User: The target is a bacterial STAS/SEC14 domain-containing protein: MNHQQLWVEPVGRIITARIRGKCTEEILRECQDRVVELVKDTQQVKVLYDALEMEDPGVQLAILQQNMDSDAWKKYGPIPLRRAILVPNTRIAFLARLAFGQFGEGTYRVFYNDLTQAVVWLEERN

The starting minibinder has 64 residues: MTKEELIKLAKEAAAKGWETELVDYPKDKRLLLVYVNKETNYIEGYLYDEKEKELETAKVPYNQ

Here is the predicted structure of the unmutated complex.
Amino acid sequence: MNHQQLWVEPVGRIITARIRGKCTEEILRECQDRVVELVKDTQQVKVLYDALEMEDPGVQLAILQQNMDSDAWKKYGPIPLRRAILVPNTRIAFLARLAFGQFGEGTYRVFYNDLTQAVVWLEERN
Amino acid sequence: MTKEELIKLAKEAAAKGWETELVDYPKDKRLLLVYVNKETNYIEGYLYDEKEKELETAKVPYNQ
Repeated sequence: MNHQQLWVEPVGRIITARIRGKCTEEILRECQDRVVELVKDTQQVKVLYDALEMEDPGVQLAILQQNMDSDAWKKYGPIPLRRAILVPNTRIAFLARLAFGQFGEGTYRVFYNDLTQAVVWLEERN
Repeated sequence: MTKEELIKLAKEAAAKGWETELVDYPKDKRLLLVYVNKETNYIEGYLYDEKEKELETAKVPYNQ
């Protein structure tokens, strides 16, 4: 049986990026590449990072995520993504805020075990 | 460090004009503080467990 640890697809108007199990540098880099590709291909700017089944990735991978987002901005110009991070526990909530804390409150939000509120927030009109 | 001391640290960071998030998880009895330290250019994080009286800290470079 083939279970994917990484799943990145547009679901309606939301790019959904899901990681299950152990998150490695290679998985995180591929996740970033696929999200960037979908943003460019679909012009969608709402991203759900689904980490509900992800094991603790550690601080070093939070640093990597921050760096990859900064590098994407430098390479492709500013794309105002709206990011919801769906987390299974307070430890991963902590790491998510470290990874995405460079962004303003209106452009990312962490959701603790609450998929419905994450989708509602992503789809709010401004 | 106590919960009160962590709240005081959050107030001090905010008073310096640093972007500061203080998040209470009352069901889990955890308090989370993250701020951007503009003097060192790090994002600094504190995860306080009220039940065990334990604190985890982390710093992430803020890439300017």

Where do they meet?

Model: The binder's strands cover a helical patch around target Phe94, Arg97 and Leu98. Binder Glu21 and Glu56 form salt bridges with target Arg97 and Arg91, respectively, and a binder loop reaches target Thr90 and Tyr112. All structures and outcomes here are computed, not measured. Each candidate edits the parent, the best binder so far, and only predicted gains carry forward.

User: What does V23W+K59V do?

Model: Val23 only grazes target Arg97, and Lys59 target Ile63. The candidate is expected to be a weaker binder. It has no reliable pose; tryptophan may be too bulky here, but the edits aren't separated.

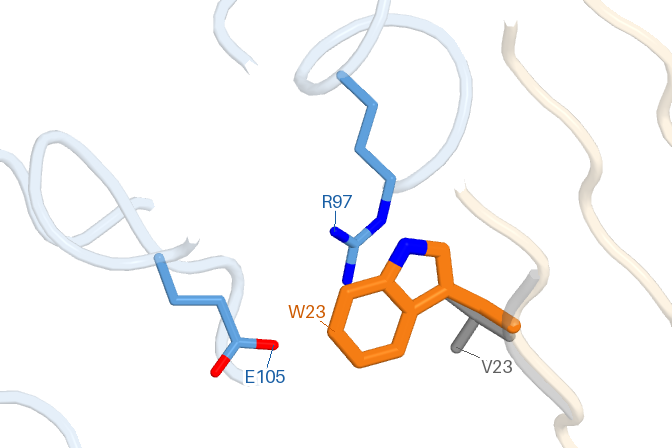
V23W near target Arg97 and Glu105, with the old side chain gray, the new orange and target residues blue. Each close-up shows one of several predicted models, with close polar atoms joined by dashes; only those that persist from model to model count as bonds in the text.

User: And Y25D+N63R?

Model: Tyr25 rests against target Thr90 and Tyr112, while Asn63 skims target Gln66, Asn67 and Ser70. Predicted binding is about unchanged. The binder loop loses target Tyr112, but Arg63 reaches target Trp73 and Gln102, perhaps compensating.

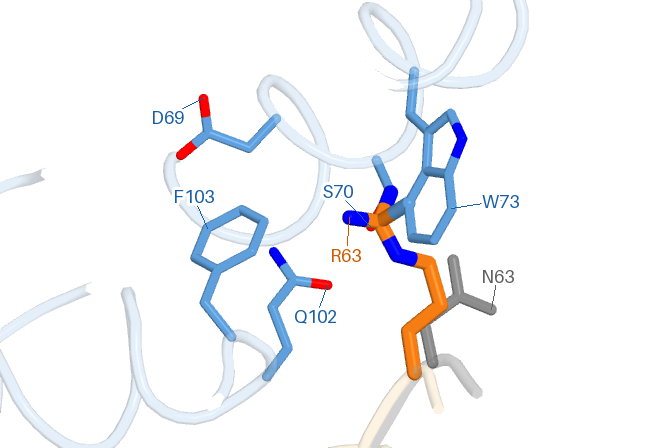
N63R near target Trp73 and Gln102, with the old binder overlaid on the new pose.

User: What about V23Y+T57M?

Model: Val23 brushes target Arg97, and Thr57 has no steady partner. This is a large predicted loss, with no dependable pose. Both aromatic replacements at binder position 23 accompany losses, suggesting limited room.

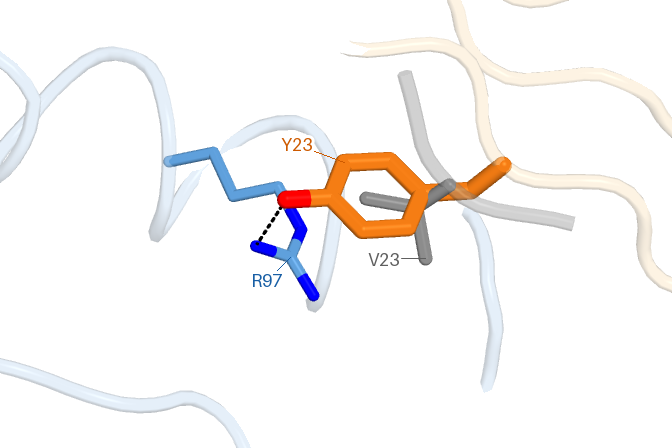
V23Y beside target Arg97.

User: How does E52K+E56K fare?

Model: Glu52 makes no lasting contact; Glu56 pairs with target Arg91 and lies against target Phe94. The edits are expected to hurt badly. The pose is uncertain, but replacing a salt bridge with two positive charges is a plausible cause.

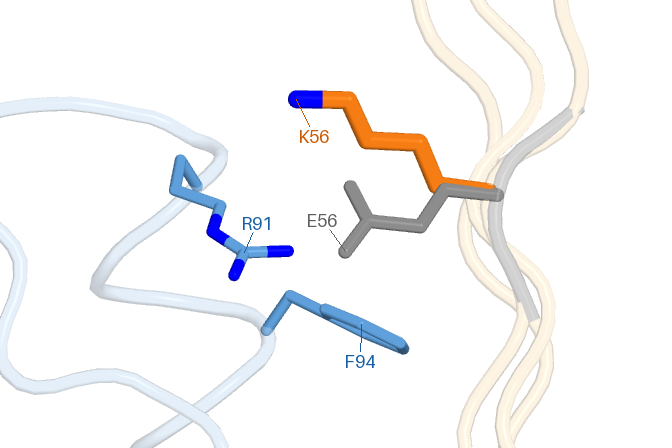
E56K overlaid on the parent's pose, near target Arg91 and Phe94.

User: And E19K+N63M?

Model: Glu19 barely reaches target Gly101, and Asn63 skims the target's Gln66 region. This is expected to be a stronger binder and becomes the parent. Lys19 hydrogen-bonds to the backbone of target Gly101 and Phe103, binder Ile43 gains target Leu98, and Met63 makes only glancing contacts. Lysine's ability to donate hydrogen bonds may explain the gain, though neither edit is isolated.

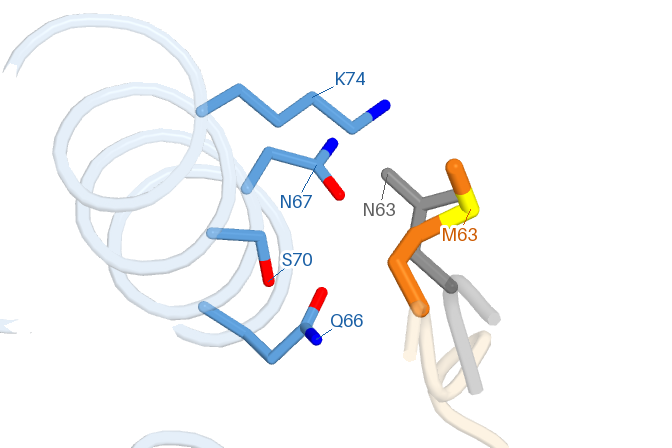
N63M near target Gln66, Ser70 and Lys74.

User: What happens with E21N+I43Y?

Model: Glu21 pairs with target Arg97 and hydrogen-bonds to target Tyr108; Ile43 sits against target Leu98, Gly101 and Gln102. The predicted loss is large, and no clear pose emerges. Losing the charge, crowding in a ring, or both could be responsible.

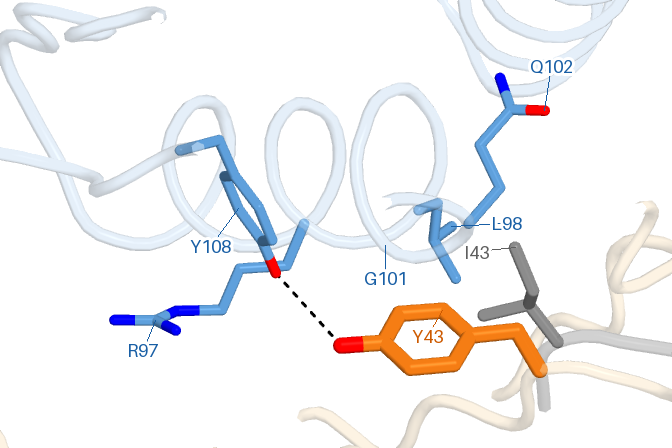
I43Y among target Arg97, Leu98, Gly101 and Gln102.

User: And I43M+T57I?

Model: Ile43 covers that same patch, while Thr57 has no steady contact. The pair is expected to hurt. Met43 keeps target Leu98 and Gly101 but misses Gln102, and binder Val60 loses target Leu98. Looser packing may matter, but either edit could cause it.

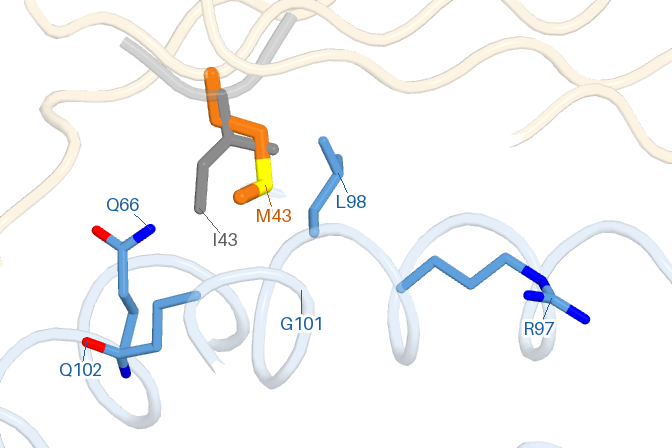
I43M near target Leu98, Gly101 and Gln102.

User: What about G45L+T57I?

Model: Gly45 lightly touches target Phe94 and Leu98; Thr57 again lacks a partner. This candidate is expected to be a much weaker binder. Without a trustworthy pose, contacts cannot say whether one edit or the combination is responsible.

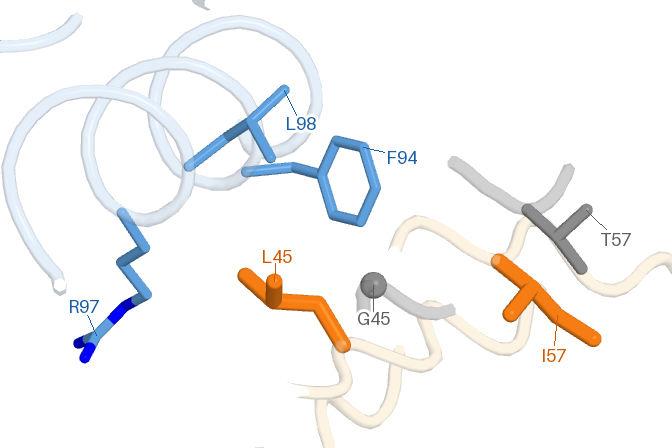
G45L+T57I with target Phe94, Arg97 and Leu98.

User: How about K19G+E56M?

Model: Lys19 bonds to the target backbone at Gly101 and Phe103, and Glu56 meets target Arg91 and Phe94. A large predicted loss follows. The binder finds no settled position, possibly because two polar anchors disappear together.

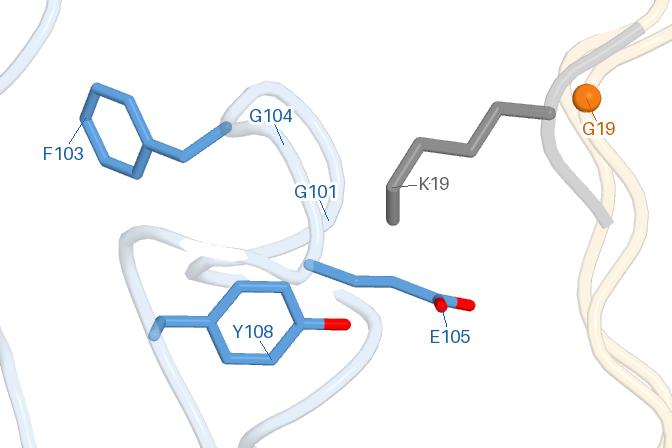
K19G near target Gly101, Phe103 and Glu105.

User: And V23E+Y25L?

Model: Val23 grazes target Arg97, and Tyr25 lies against target Thr90 and Tyr112. These edits are expected to hurt greatly. No pose is reliable, so the cause is unclear; placing an acid near an arginine is apparently not enough.

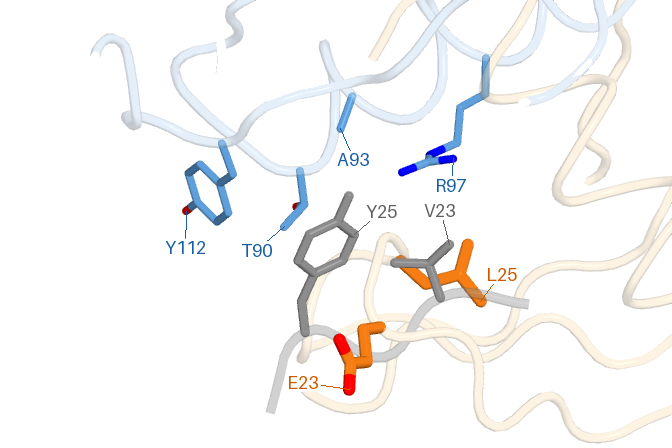
V23E+Y25L overlaid on the parent's pose, near target Thr90, Arg97 and Tyr112.

User: What does D28H+A58W do?

Model: Asp28 touches target Thr90 and hydrogen-bonds to target Tyr112; Ala58 nestles against target Val59 and Phe94. Much weaker binding is expected, with the pose unresolved. Tryptophan may overfill alanine's space, and histidine may disturb the loop's bonding.

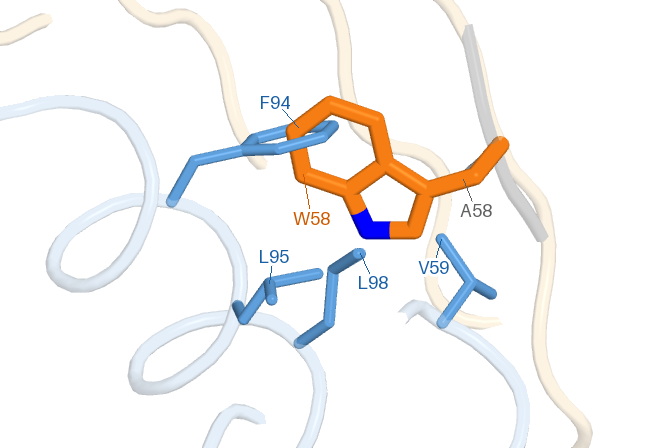
A58W overlaid on the parent's pose, near target Val59, Phe94 and Leu98.

User: And K19E+Y25D?

Model: Lys19 holds the target backbone, and Tyr25 meets target Thr90 and Tyr112. The result is a large predicted loss. Glu19 has no steady partner, and although binder Asp25 and Asp28 hydrogen-bond to target Thr90, neither touches target Tyr112. The new bonds seemingly cannot replace what is lost.

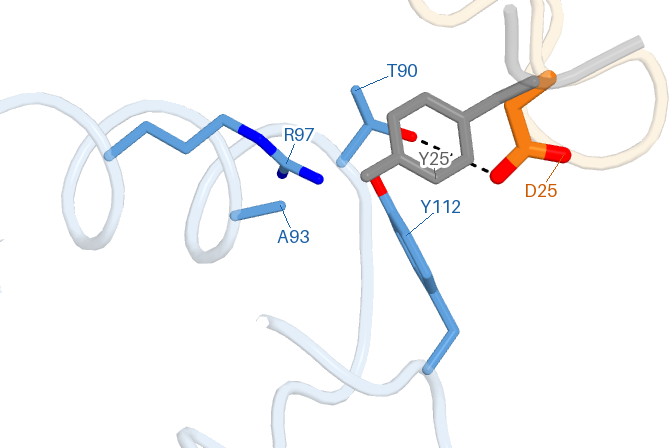
Y25D near target Thr90 and Tyr112.

User: What about Y46F+L47K?

Model: Tyr46 scarcely touches target Phe94, whereas Leu47 presses against it. This pair is expected to hurt severely. There is no dependable pose, but lysine's charge probably suits this hydrophobic contact poorly.

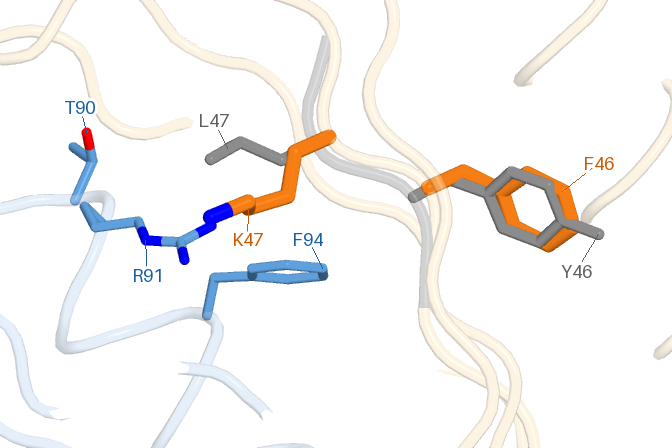
Y46F+L47K overlaid on the parent's pose, near target Arg91 and Phe94.

User: How does K29G+G45L fare?

Model: Lys29 has no steady contact, and Gly45 brushes target Phe94 and Leu98. This is a predicted gain and becomes the parent. The pose shifts, with Leu45 against target Phe94, Arg97 and Leu98. Binder Lys19 trades its backbone bonds for a salt bridge to target Glu105, and binder Val23 and Pro26 reach target Tyr112. Leucine plausibly fills a hydrophobic gap, but given its predicted loss alongside T57I, the accompanying edit appears to matter.

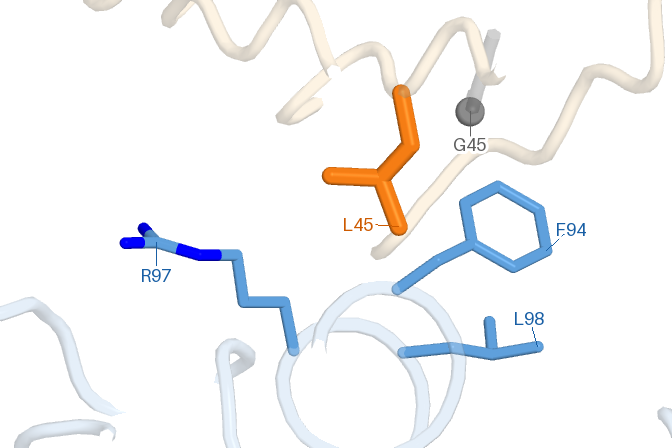
G45L with target Phe94, Arg97 and Leu98.

User: And I43M+E54K?

Model: Ile43 now rests on target Gly101, and Glu54 has no steady partner. The edits are expected to help, and both carry forward. Met43 adds target Arg97, binder Tyr25 gains target Ala93, and Lys54 stays unengaged. Flexible methionine may suit the shifted pose, or T57I may explain its earlier loss; Lys54 could also contribute.

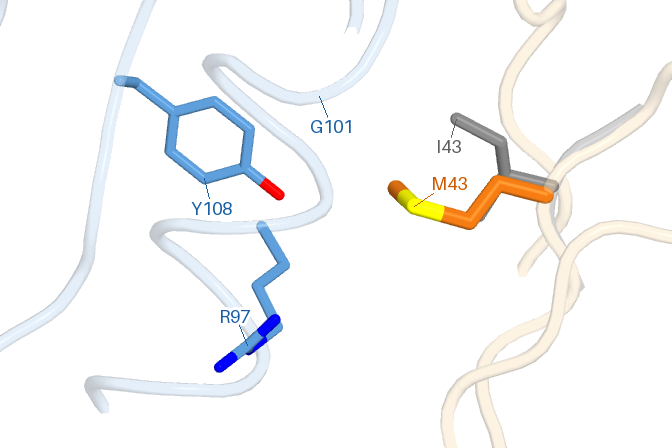
I43M near target Arg97, Gly101 and Tyr108.

User: What does K19E+Y25D do in this parent?

Model: Lys19 pairs with target Glu105, while Tyr25 has a backbone hydrogen bond with target Thr90 and covers target Ala93 and Tyr112. The candidate is expected to be a weaker binder. Glu19 now sits near target Glu105, and Asp25 only grazes target Thr90. Repulsion and lost packing are the likely costs.

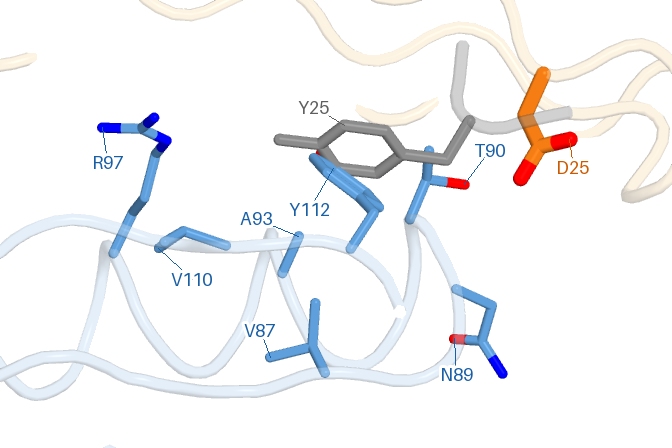
Y25D near target Thr90, Ala93 and Tyr112.

User: Which design is best overall?

Model: The one carrying E19K+K29G+I43M+G45L+E54K+N63M. It has a confidently predicted interface and is expected to be a much stronger binder than the start: MTKEELIKLAKEAAAKGWKTELVDYPKDGRLLLVYVNKETNYMELYLYDEKEKKLETAKVPYMQ

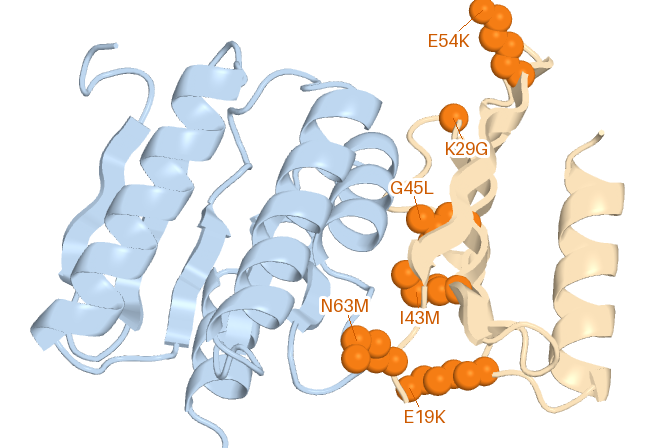
The whole final complex, with the target pale blue, the binder pale orange and side chains that differ from the start as orange spheres.

User: What does this target want from a binder?

Model: The predictions favor a hydrophobic center, with binder Leu32, Met43, Leu45, Leu47, Ala58 and Val60 covering the target's Phe94 and Leu98 region. Around it they favor complementary charges: binder Glu21, Glu56 and Lys19 facing target Arg97, Arg91 and Glu105, respectively. At the edges, the binder's aromatic Tyr25 and its Pro26 meet target Tyr112, its Asp28 hydrogen-bonds to target Thr90, and its Met63 lies against target Trp73 and Phe103.

Because the edits come in pairs, what to avoid is inferred. On the binder, the predictions disfavor large rings at 23, 43 and 58, lysine at 47, replacing Thr57, removing the acids at 21 or 56, and acids at both 19 and 25.